Fitting a minibinder to a DUF6265 protein

A surface that mixes oily and charged side chains poses a chemical problem: a binder must cover the greasy parts without stranding polar groups that water would otherwise satisfy. Here that surface belongs to a DUF6265 domain-containing protein from Flavobacteriaceae, and the binder is a helical protein of 76 residues.

Target sequence: MNRLFFLLIIISLSSCSKKQETQFDWLLGSWERTNDSQGSKTYEYWTKKSNTEYIGFGCTLKGKDTVFKEKMHLIKEKEQWVFKVIGVNEAPTFFPISSLTETSFTCKNPENEFPKQLNYSFDGKNLKATISDDNTKIPFIFKRK

Starting binder: DETEEIIEALERLLRKVESGALTNVGILEFYAERFSPYFSDVIGTGATRLTSDPKIRKAFRLFRRLQRKVRELEEQ

The two are predicted to dock like this:
């Protein structure tokens, strides 16, 4: 009897940890940038690989040509979420998360030339990504595709 | 080449700002805002083209230098 109650308590504690596993689910899906300049289309796609990893793809098209692409990982390593960016033929750039809310995160790398900071936020309709340093901010505003 | 035209425009503007020939913050902000859409199109959220395209990297460093000068003039 007492051992059955102990096992039920352990199962209940495990259920509480699963809500933390949806921390970035607001990011998931296919996104189309609304503030491209004329002739360009920018897209971002986010999928969930595991409870500790989200994968993003960014690309820009001009006409039918893909003019660039980049891969992004939001990975939990050693209890720390890190935003990792990989371009074509490049070593990764790492941005540890410095703050988060239920619908946003900020990550920073002061050693990087640009950006030194990325911010992603979701307002319930639009996704906004802002890359910045002390003097320059570049916003990317996305709607769902 | 659009990036070369951007570089030349930025270099001309920076020479005027740095020599003191142009100090009006409102005019400088107007010109700086005209460059911002170009850069947001070519660099992406991860800014990975800044490491893989030396011409875009040069243009963007000039743009950031202009933005720093505008901020410095605002504080005067």
């Amino acid at each position: 009897m007492n051992r059955l109650f102990f096992l039920l308590i352990i199962i209940s504690l495990s259920s509480c940890s699963k809500k933390q596993e949806t921390q970035f689910d607001w990011l998931l899906g296919s996104w189309e940038r609304t503030n491209d300049s004329q002739g360009s289309k920018t897209y971002e796609y986010w999928t969930k690989k595991s409870n500790t990893e989200y994968i993003g793809f960014g690309c820009t098209l001009k006409g039918k040509d893909t003019v660039f692409k980049e891969k992004m990982h939001l990975i939990k390593e050693k209890e720390q979420w890190v935003f990792k960016v990989i371009g074509v033929n490049e070593a990764p750039t790492f941005f540890p998360i410095s703050s988060l809310t239920e619908t946003s995160f900020t990550c920073k790398n002061p050693e990087n030339e640009f950006p030194k900071q990325l911010n992603y936020s979701f307002d319930g309709k639009n996704l906004k990504a802002t890359i910045s340093d002390d003097n320059t901010k570049i916003p990317f505003i996305f709607k769902r595709k | 080449d659009e990036t070369e035209e951007i570089i030349e425009a930025l270099e001309r503007l920076l020479r005027k700002v740095e020599s003191g020939a142009l100090t009006n913050v409102g005019i400088l902000e107007f010109y700086a805002e005209r460059f911002s859409p170009y850069f947001s199109d070519v660099i992406g959220t991860g800014a990975t083209r800044l490491t893989s395209d030396p011409k875009i990297r040069k243009a963007f460093r000039l743009f950031r230098r202009l933005q720093r000068k505008v901020r410095e003039l605002e504080e005067q």

Every structure, and every gain, loss or tie, is computed rather than measured. Mutations are always in the binder, and each variant is built on and compared with the incumbent, the best design so far.

What does T to P at position 45 do?

Prediction: The variant ranks far lower and is dropped. Binder T45, in a loop, hydrogen-bonds to target E44, E70 and Y120 and rests against F140 and F142. Proline has neither a hydroxyl nor a backbone NH, which may matter in this particular sequence, but the model finds no reliable pose to examine.

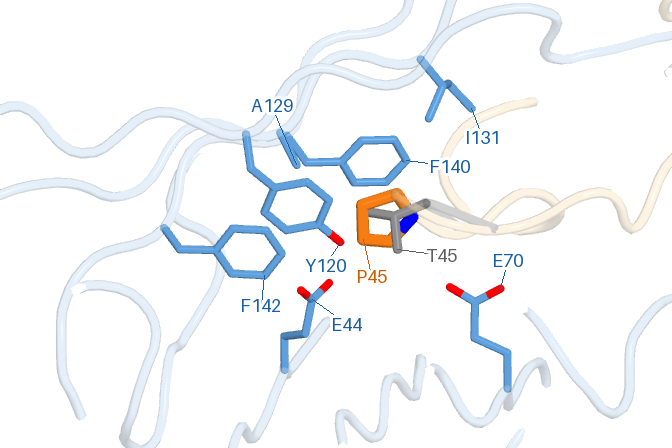
T to P at position 45 near target E44, E70 and Y120, with the old side chain gray, the new one orange and target residues blue. These views use one predicted model apiece and draw its polar contacts as dashes; some don't hold up in repeat predictions, and the text doesn't count them.

How does G to Y at position 44 fare?

Prediction: Binding is predicted to be much weaker, so glycine stays. This loop residue only grazes target F68, E70, I131 and F140. With tyrosine no dependable pose emerges, perhaps because the ring disturbs how the loop sits.

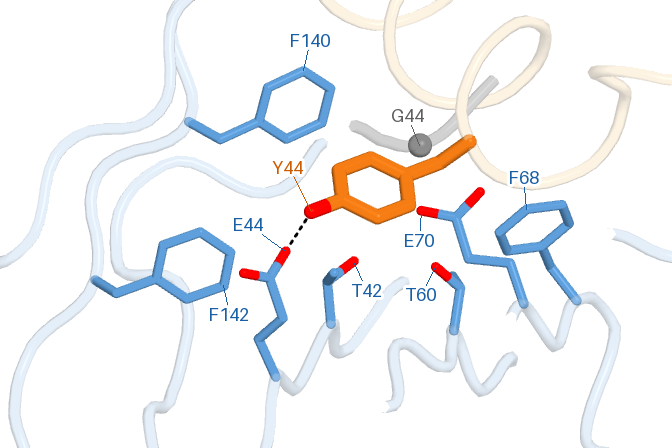
G to Y at position 44, with target E44, F68, E70 and F140.

What about P to Q at position 37?

Prediction: This variant is far more likely to bind, by the model, and becomes the incumbent. In helix 2, proline merely brushes target S37. Glutamine hydrogen-bonds to S37 and the backbone of N35, so its amide seems well suited to this polar target loop. Binder E2 also gains a salt bridge with target K62.

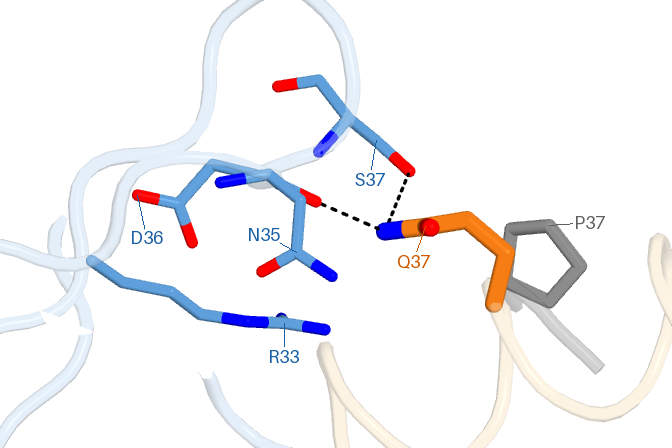
P to Q at position 37, beside target N35 and S37.

What follows from T to V at position 45?

Prediction: The mutation is predicted to improve binding and is carried forward. Valine gives up threonine's side-chain hydrogen bonds but keeps the backbone bond to target E70, and nestles against Y120, A129, F140 and F142. The two side chains have nearly the same shape, which suggests that this pocket prefers a methyl to a hydroxyl.

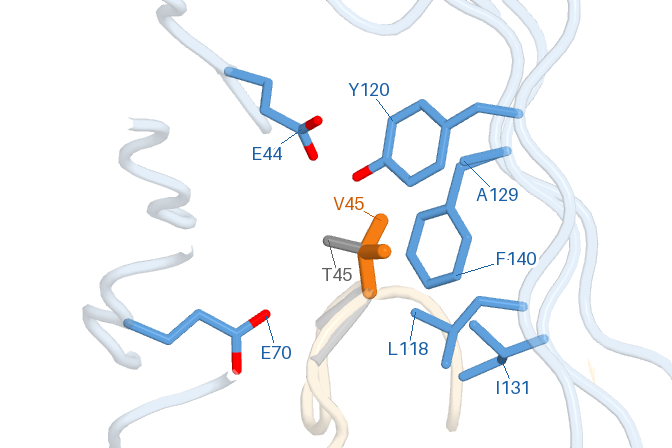
T to V at position 45, among target E70, Y120, A129 and F140.

What happens with E to D at position 2, F to L at 63, R to M at 68 and R to Q at 71?

Prediction: The set ranks lower and is discarded. Binder position 2, in helix 1, loses its salt bridge to target K62. In helix 4, position 63 lets go of target T136, while 68 and 71 largely withdraw from N135. Shorter side chains may fall short of their partners, but no single mutation can be blamed.

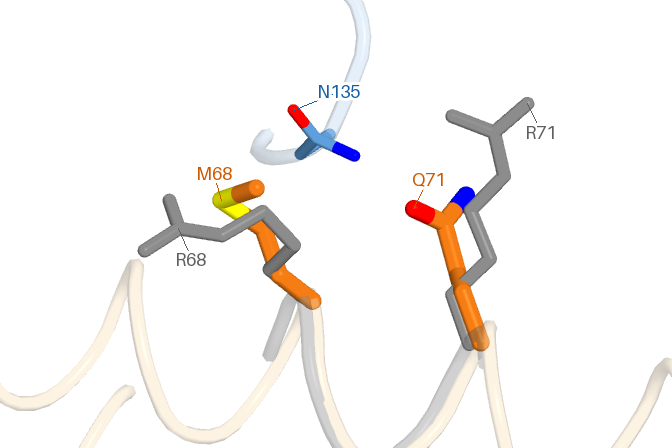
R to Q at position 71 and R to M at 68 near target N135, with the old binder laid onto the new pose.

And I to T at position 43, V to Y at 45, F to M at 60 and R to W at 71?

Prediction: Predicted binding is far weaker, and none is kept. Before, binder I43 lightly met target I138 and nearby residues, V45 occupied the pocket, F60 lay against target F114 and I138, and R71 against N135. Now no pose is trustworthy. Tyrosine may overfill the pocket, though the other mutations could contribute.

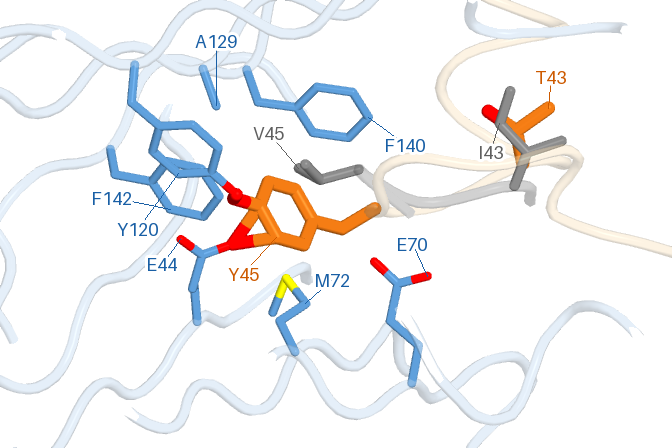
V to Y at position 45 and I to T at 43, with target E70, Y120 and F140.

What comes of V to P at position 45, T to Q at 48, T to K at 51 and F to Y at 63?

Prediction: Together they are predicted to be helpful, and all enter the incumbent. Binder P45 sits against target Y120, A129 and F140, without valine's backbone bond to E70. In helix 3, Q48 keeps its backbone bond to target E70 but not the side-chain one. K51 trades a hydrogen bond to target E90 for one to N112 and lies along E90 and T93. Y63 still touches target T136.

Elsewhere, binder D41 gains a backbone hydrogen bond to target T60, and binder V42 meets target V67. The credit cannot be divided, but the earlier setback with proline evidently depends on the surrounding sequence.

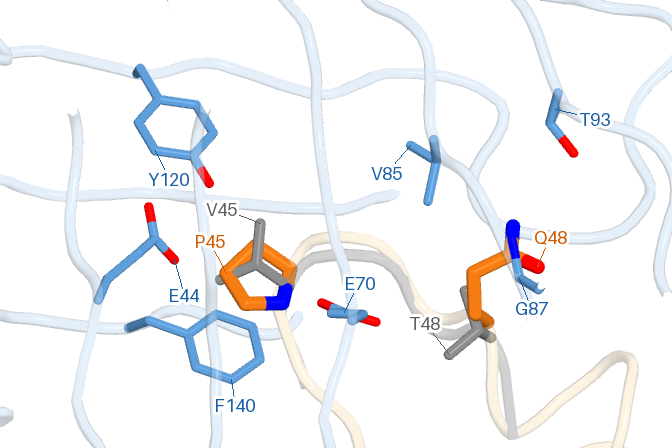
V to P at position 45 and T to Q at 48, with target E70, G87, Y120 and F140.

How does the model judge Q to W at position 37, G to E at 44, L to V at 50 and R to F at 64?

Prediction: The variant is much less likely to bind, by the model, and is set aside. No credible pose remains. The mutations remove binder Q37's hydrogen-bonding amide and R64's charge, which paired with target E113 and D133. They also shorten L50, a partner of target F114, and put an acid near target E70. Any of these could hurt.

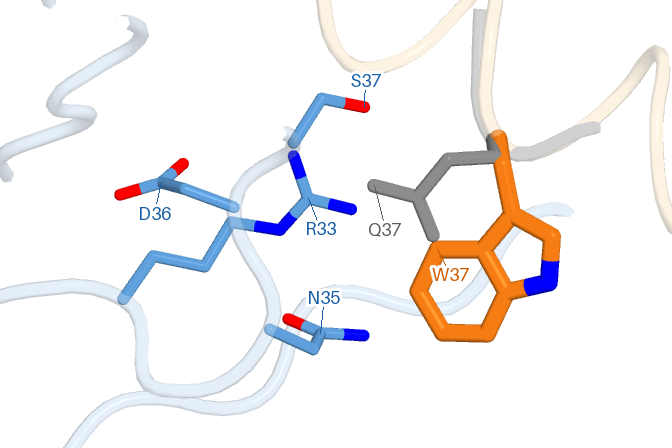
Q to W at position 37 near target N35 and S37, with the variant laid onto the earlier design's pose.

What is the effect of S to I at position 36?

Prediction: It is predicted to impair binding, so serine remains. Both side chains, in helix 2, only skim target K137, I138 and P139, leaving the result unexplained locally. Farther off, binder D41, V42 and P45 lose contacts with target T60, V67 and Y120, respectively.

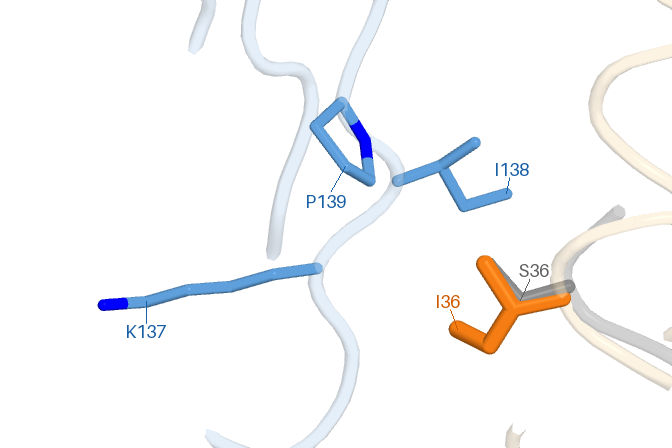
S to I at position 36, beside target K137, I138 and P139.

Does Q to E at position 67 matter?

Prediction: The ranking is about the same, and the incumbent stands. Either side chain leans on target T136 from helix 4, so this contact seems indifferent to the added charge.

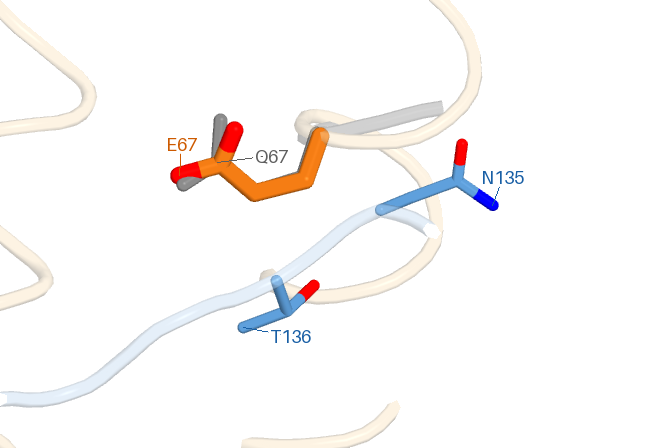
Q to E at position 67, near target N135 and T136.

Where does Y to M at position 63 lead?

Prediction: Predicted binding is weaker, and tyrosine is retained. The ring rests on target T136, which methionine scarcely reaches, and binder D41 loses its bond to target T60. A flexible chain may be a poor substitute for a broad, rigid face.

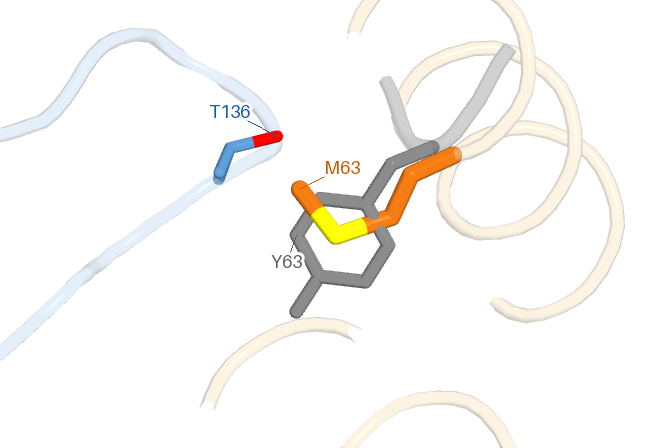
Y to M at position 63, next to target T136.

What does P to L at position 45 bring?

Prediction: The variant ranks far lower and is not adopted. Leucine restores the backbone bond to target E70 and reaches I131, but leaves Y120. Binder S40, D41 and V42 lose contacts with target R33, T60 and V67. The larger side chain probably seats the loop differently, at its neighbors' expense.

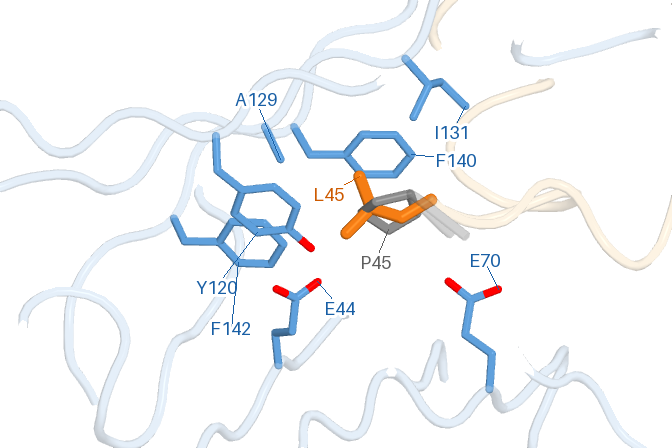
P to L at position 45, among target E70, Y120, I131 and F140.

What does G to Y at position 44 do in the present incumbent?

Prediction: It is again predicted to be very harmful, and glycine stays. This time there is a pose: where glycine hardly made contact, tyrosine presses against target T42, G58, F68, E70 and M72 and hydrogen-bonds to E44 and the Y43 backbone. Yet binder E2, D41 and V42 lose their links to target K62, T60 and V67. Accommodating the ring appears to cost more than its contacts return.

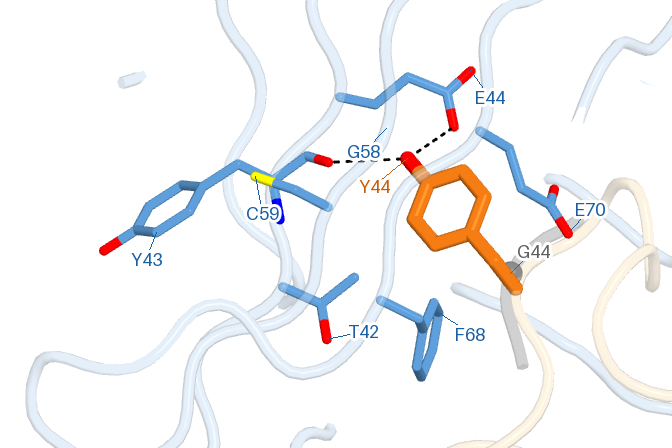
G to Y at position 44, with target T42, Y43, E44, G58 and F68.

How about Y to Q at position 63?

Prediction: Binding is predicted to be much weaker, so the mutation is dropped. Glutamine makes no lasting contact in place of the ring's on target T136, and binder D41 again loses its bond to target T60. Taken with methionine, this suggests a preference for an aromatic side chain.

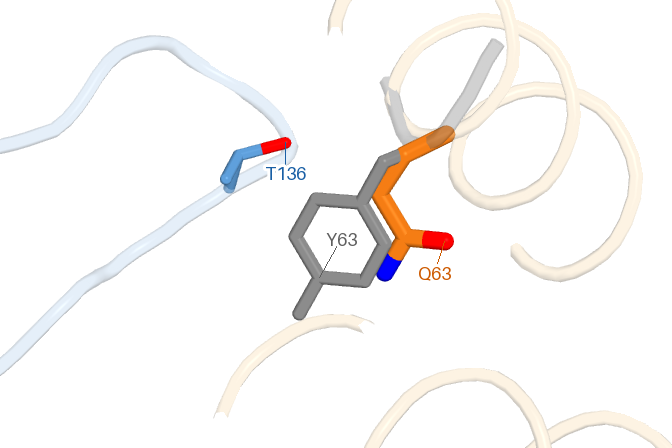
Y to Q at position 63, next to target T136.

What results from S to W at position 40, K to N at 51, Y to T at 63 and R to S at 71?

Prediction: The combination ranks far lower and is left behind. In helix 2, tryptophan exchanges serine's hydrogen bonds to target R33 for contact with I138. Binder N51 only brushes target T93, N112 and F114, while T63 and S71 lose hold of the target loop from D134 to T136. The losses are too widespread to pin on one mutation.

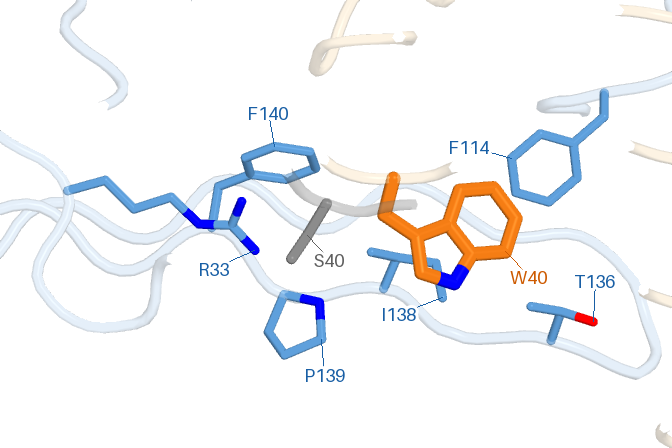
S to W at position 40, with target R33, I138 and F140.

What of E to K at position 2, S to R at 52, F to H at 60 and Q to H at 67?

Prediction: This variant is less likely to bind, by the model, and the incumbent holds. Binder R52 gains a salt bridge to target E90, and H67 adds contact with N135. However, the charge reversal at position 2 ends the pairing with target K62, and the more polar H60 keeps target F114 but loses I138. The losses may outweigh the gains, though neither is isolated.

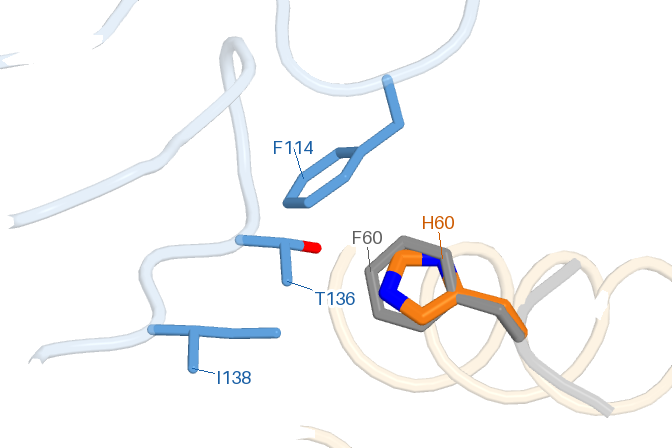
F to H at position 60, near target F114, T136 and I138.

How does R to H at position 64 compare?

Prediction: It is predicted to be harmless but no advance, so arginine stays. From helix 4, arginine forms salt bridges with target E113 and D133 and touches F114. Histidine instead hydrogen-bonds to D133 and meets N135, which may compensate.

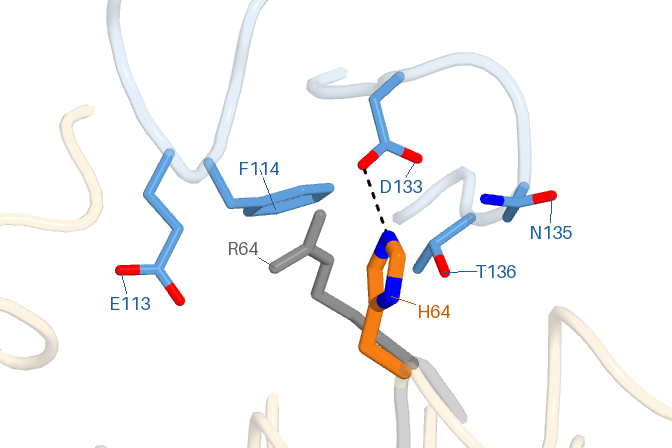
R to H at position 64, with target E113, F114, D133 and N135.

And R to T at position 64?

Prediction: Predicted binding is essentially unchanged, as is the incumbent. Threonine gives up the salt bridges and simply rests against target T136. Those bridges therefore seem to add little, perhaps because water competes well for the charges.

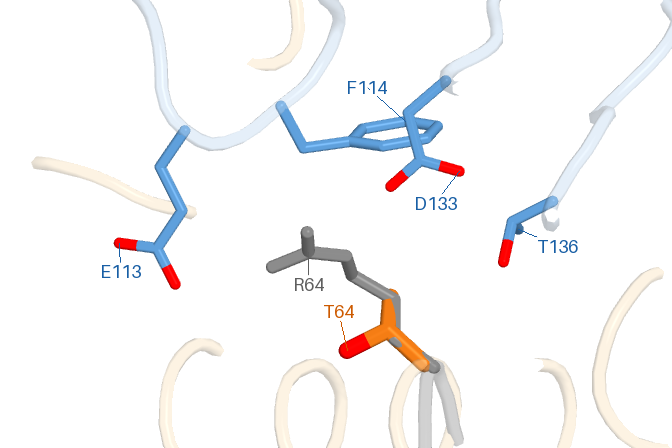
R to T at position 64, with target E113, D133 and T136.

What happens with A to I at position 47, L to I at 50, K to N at 51 and R to K at 61?

Prediction: The set is predicted to impair binding greatly and is rejected. Binder I47, in the loop, keeps alanine's backbone bond to target E70 and reaches F83, V85, P115, L118 and I131. I50 still meets target F114, N51 bonds to N112 and the F114 backbone, and K61 lacks arginine's salt bridge to E113. The pose shifts, and binder Q37 and E2 lose their polar links. Extra bulk at 47 might be responsible, but it is not tested alone.

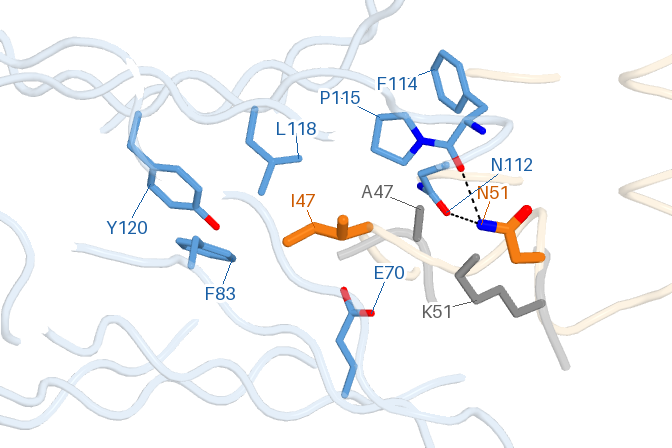
A to I at position 47 and K to N at 51, with target E70, F83, N112, F114 and L118.

The best design overall ranks far higher than the start and has a confidently predicted interface. It carries P to Q at position 37, T to P at 45, T to Q at 48, T to K at 51 and F to Y at 63.

Final binder: DETEEIIEALERLLRKVESGALTNVGILEFYAERFSQYFSDVIGPGAQRLKSDPKIRKAFRLYRRLQRKVRELEEQ

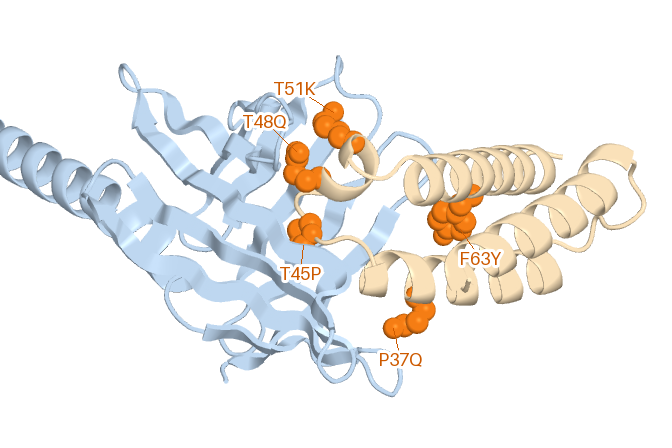
The final complex, with the target pale blue, the binder pale orange and side chains that differ from the start as orange spheres.

So what does this target want from a binder?

The predictions favor a compact central loop: glycine at position 44, and a small nonpolar side chain at 45 against target Y120, A129 and F140. Valine suits that pocket, as does proline in the right company. The backbone of binder positions 46 to 48 hydrogen-bonds to target E70.

On one side, the predictions favor glutamine at 37 for target N35 and S37, alongside binder S40 and D41 engaging target R33. On the other, they favor an aromatic ring at 63 against target T136. Binder L50 and F60 cover target F114, K51 reaches N112 and E2 pairs with K62, although these positions are never varied alone. Positions 64 and 67 tolerate the polar replacements tried.

The predictions argue against bulk at 44 or 45, isoleucine at 36, and methionine or glutamine at 63. They also warn against gaining contacts in one spot while loosening others, especially those of binder D41 and V42 with target T60 and V67.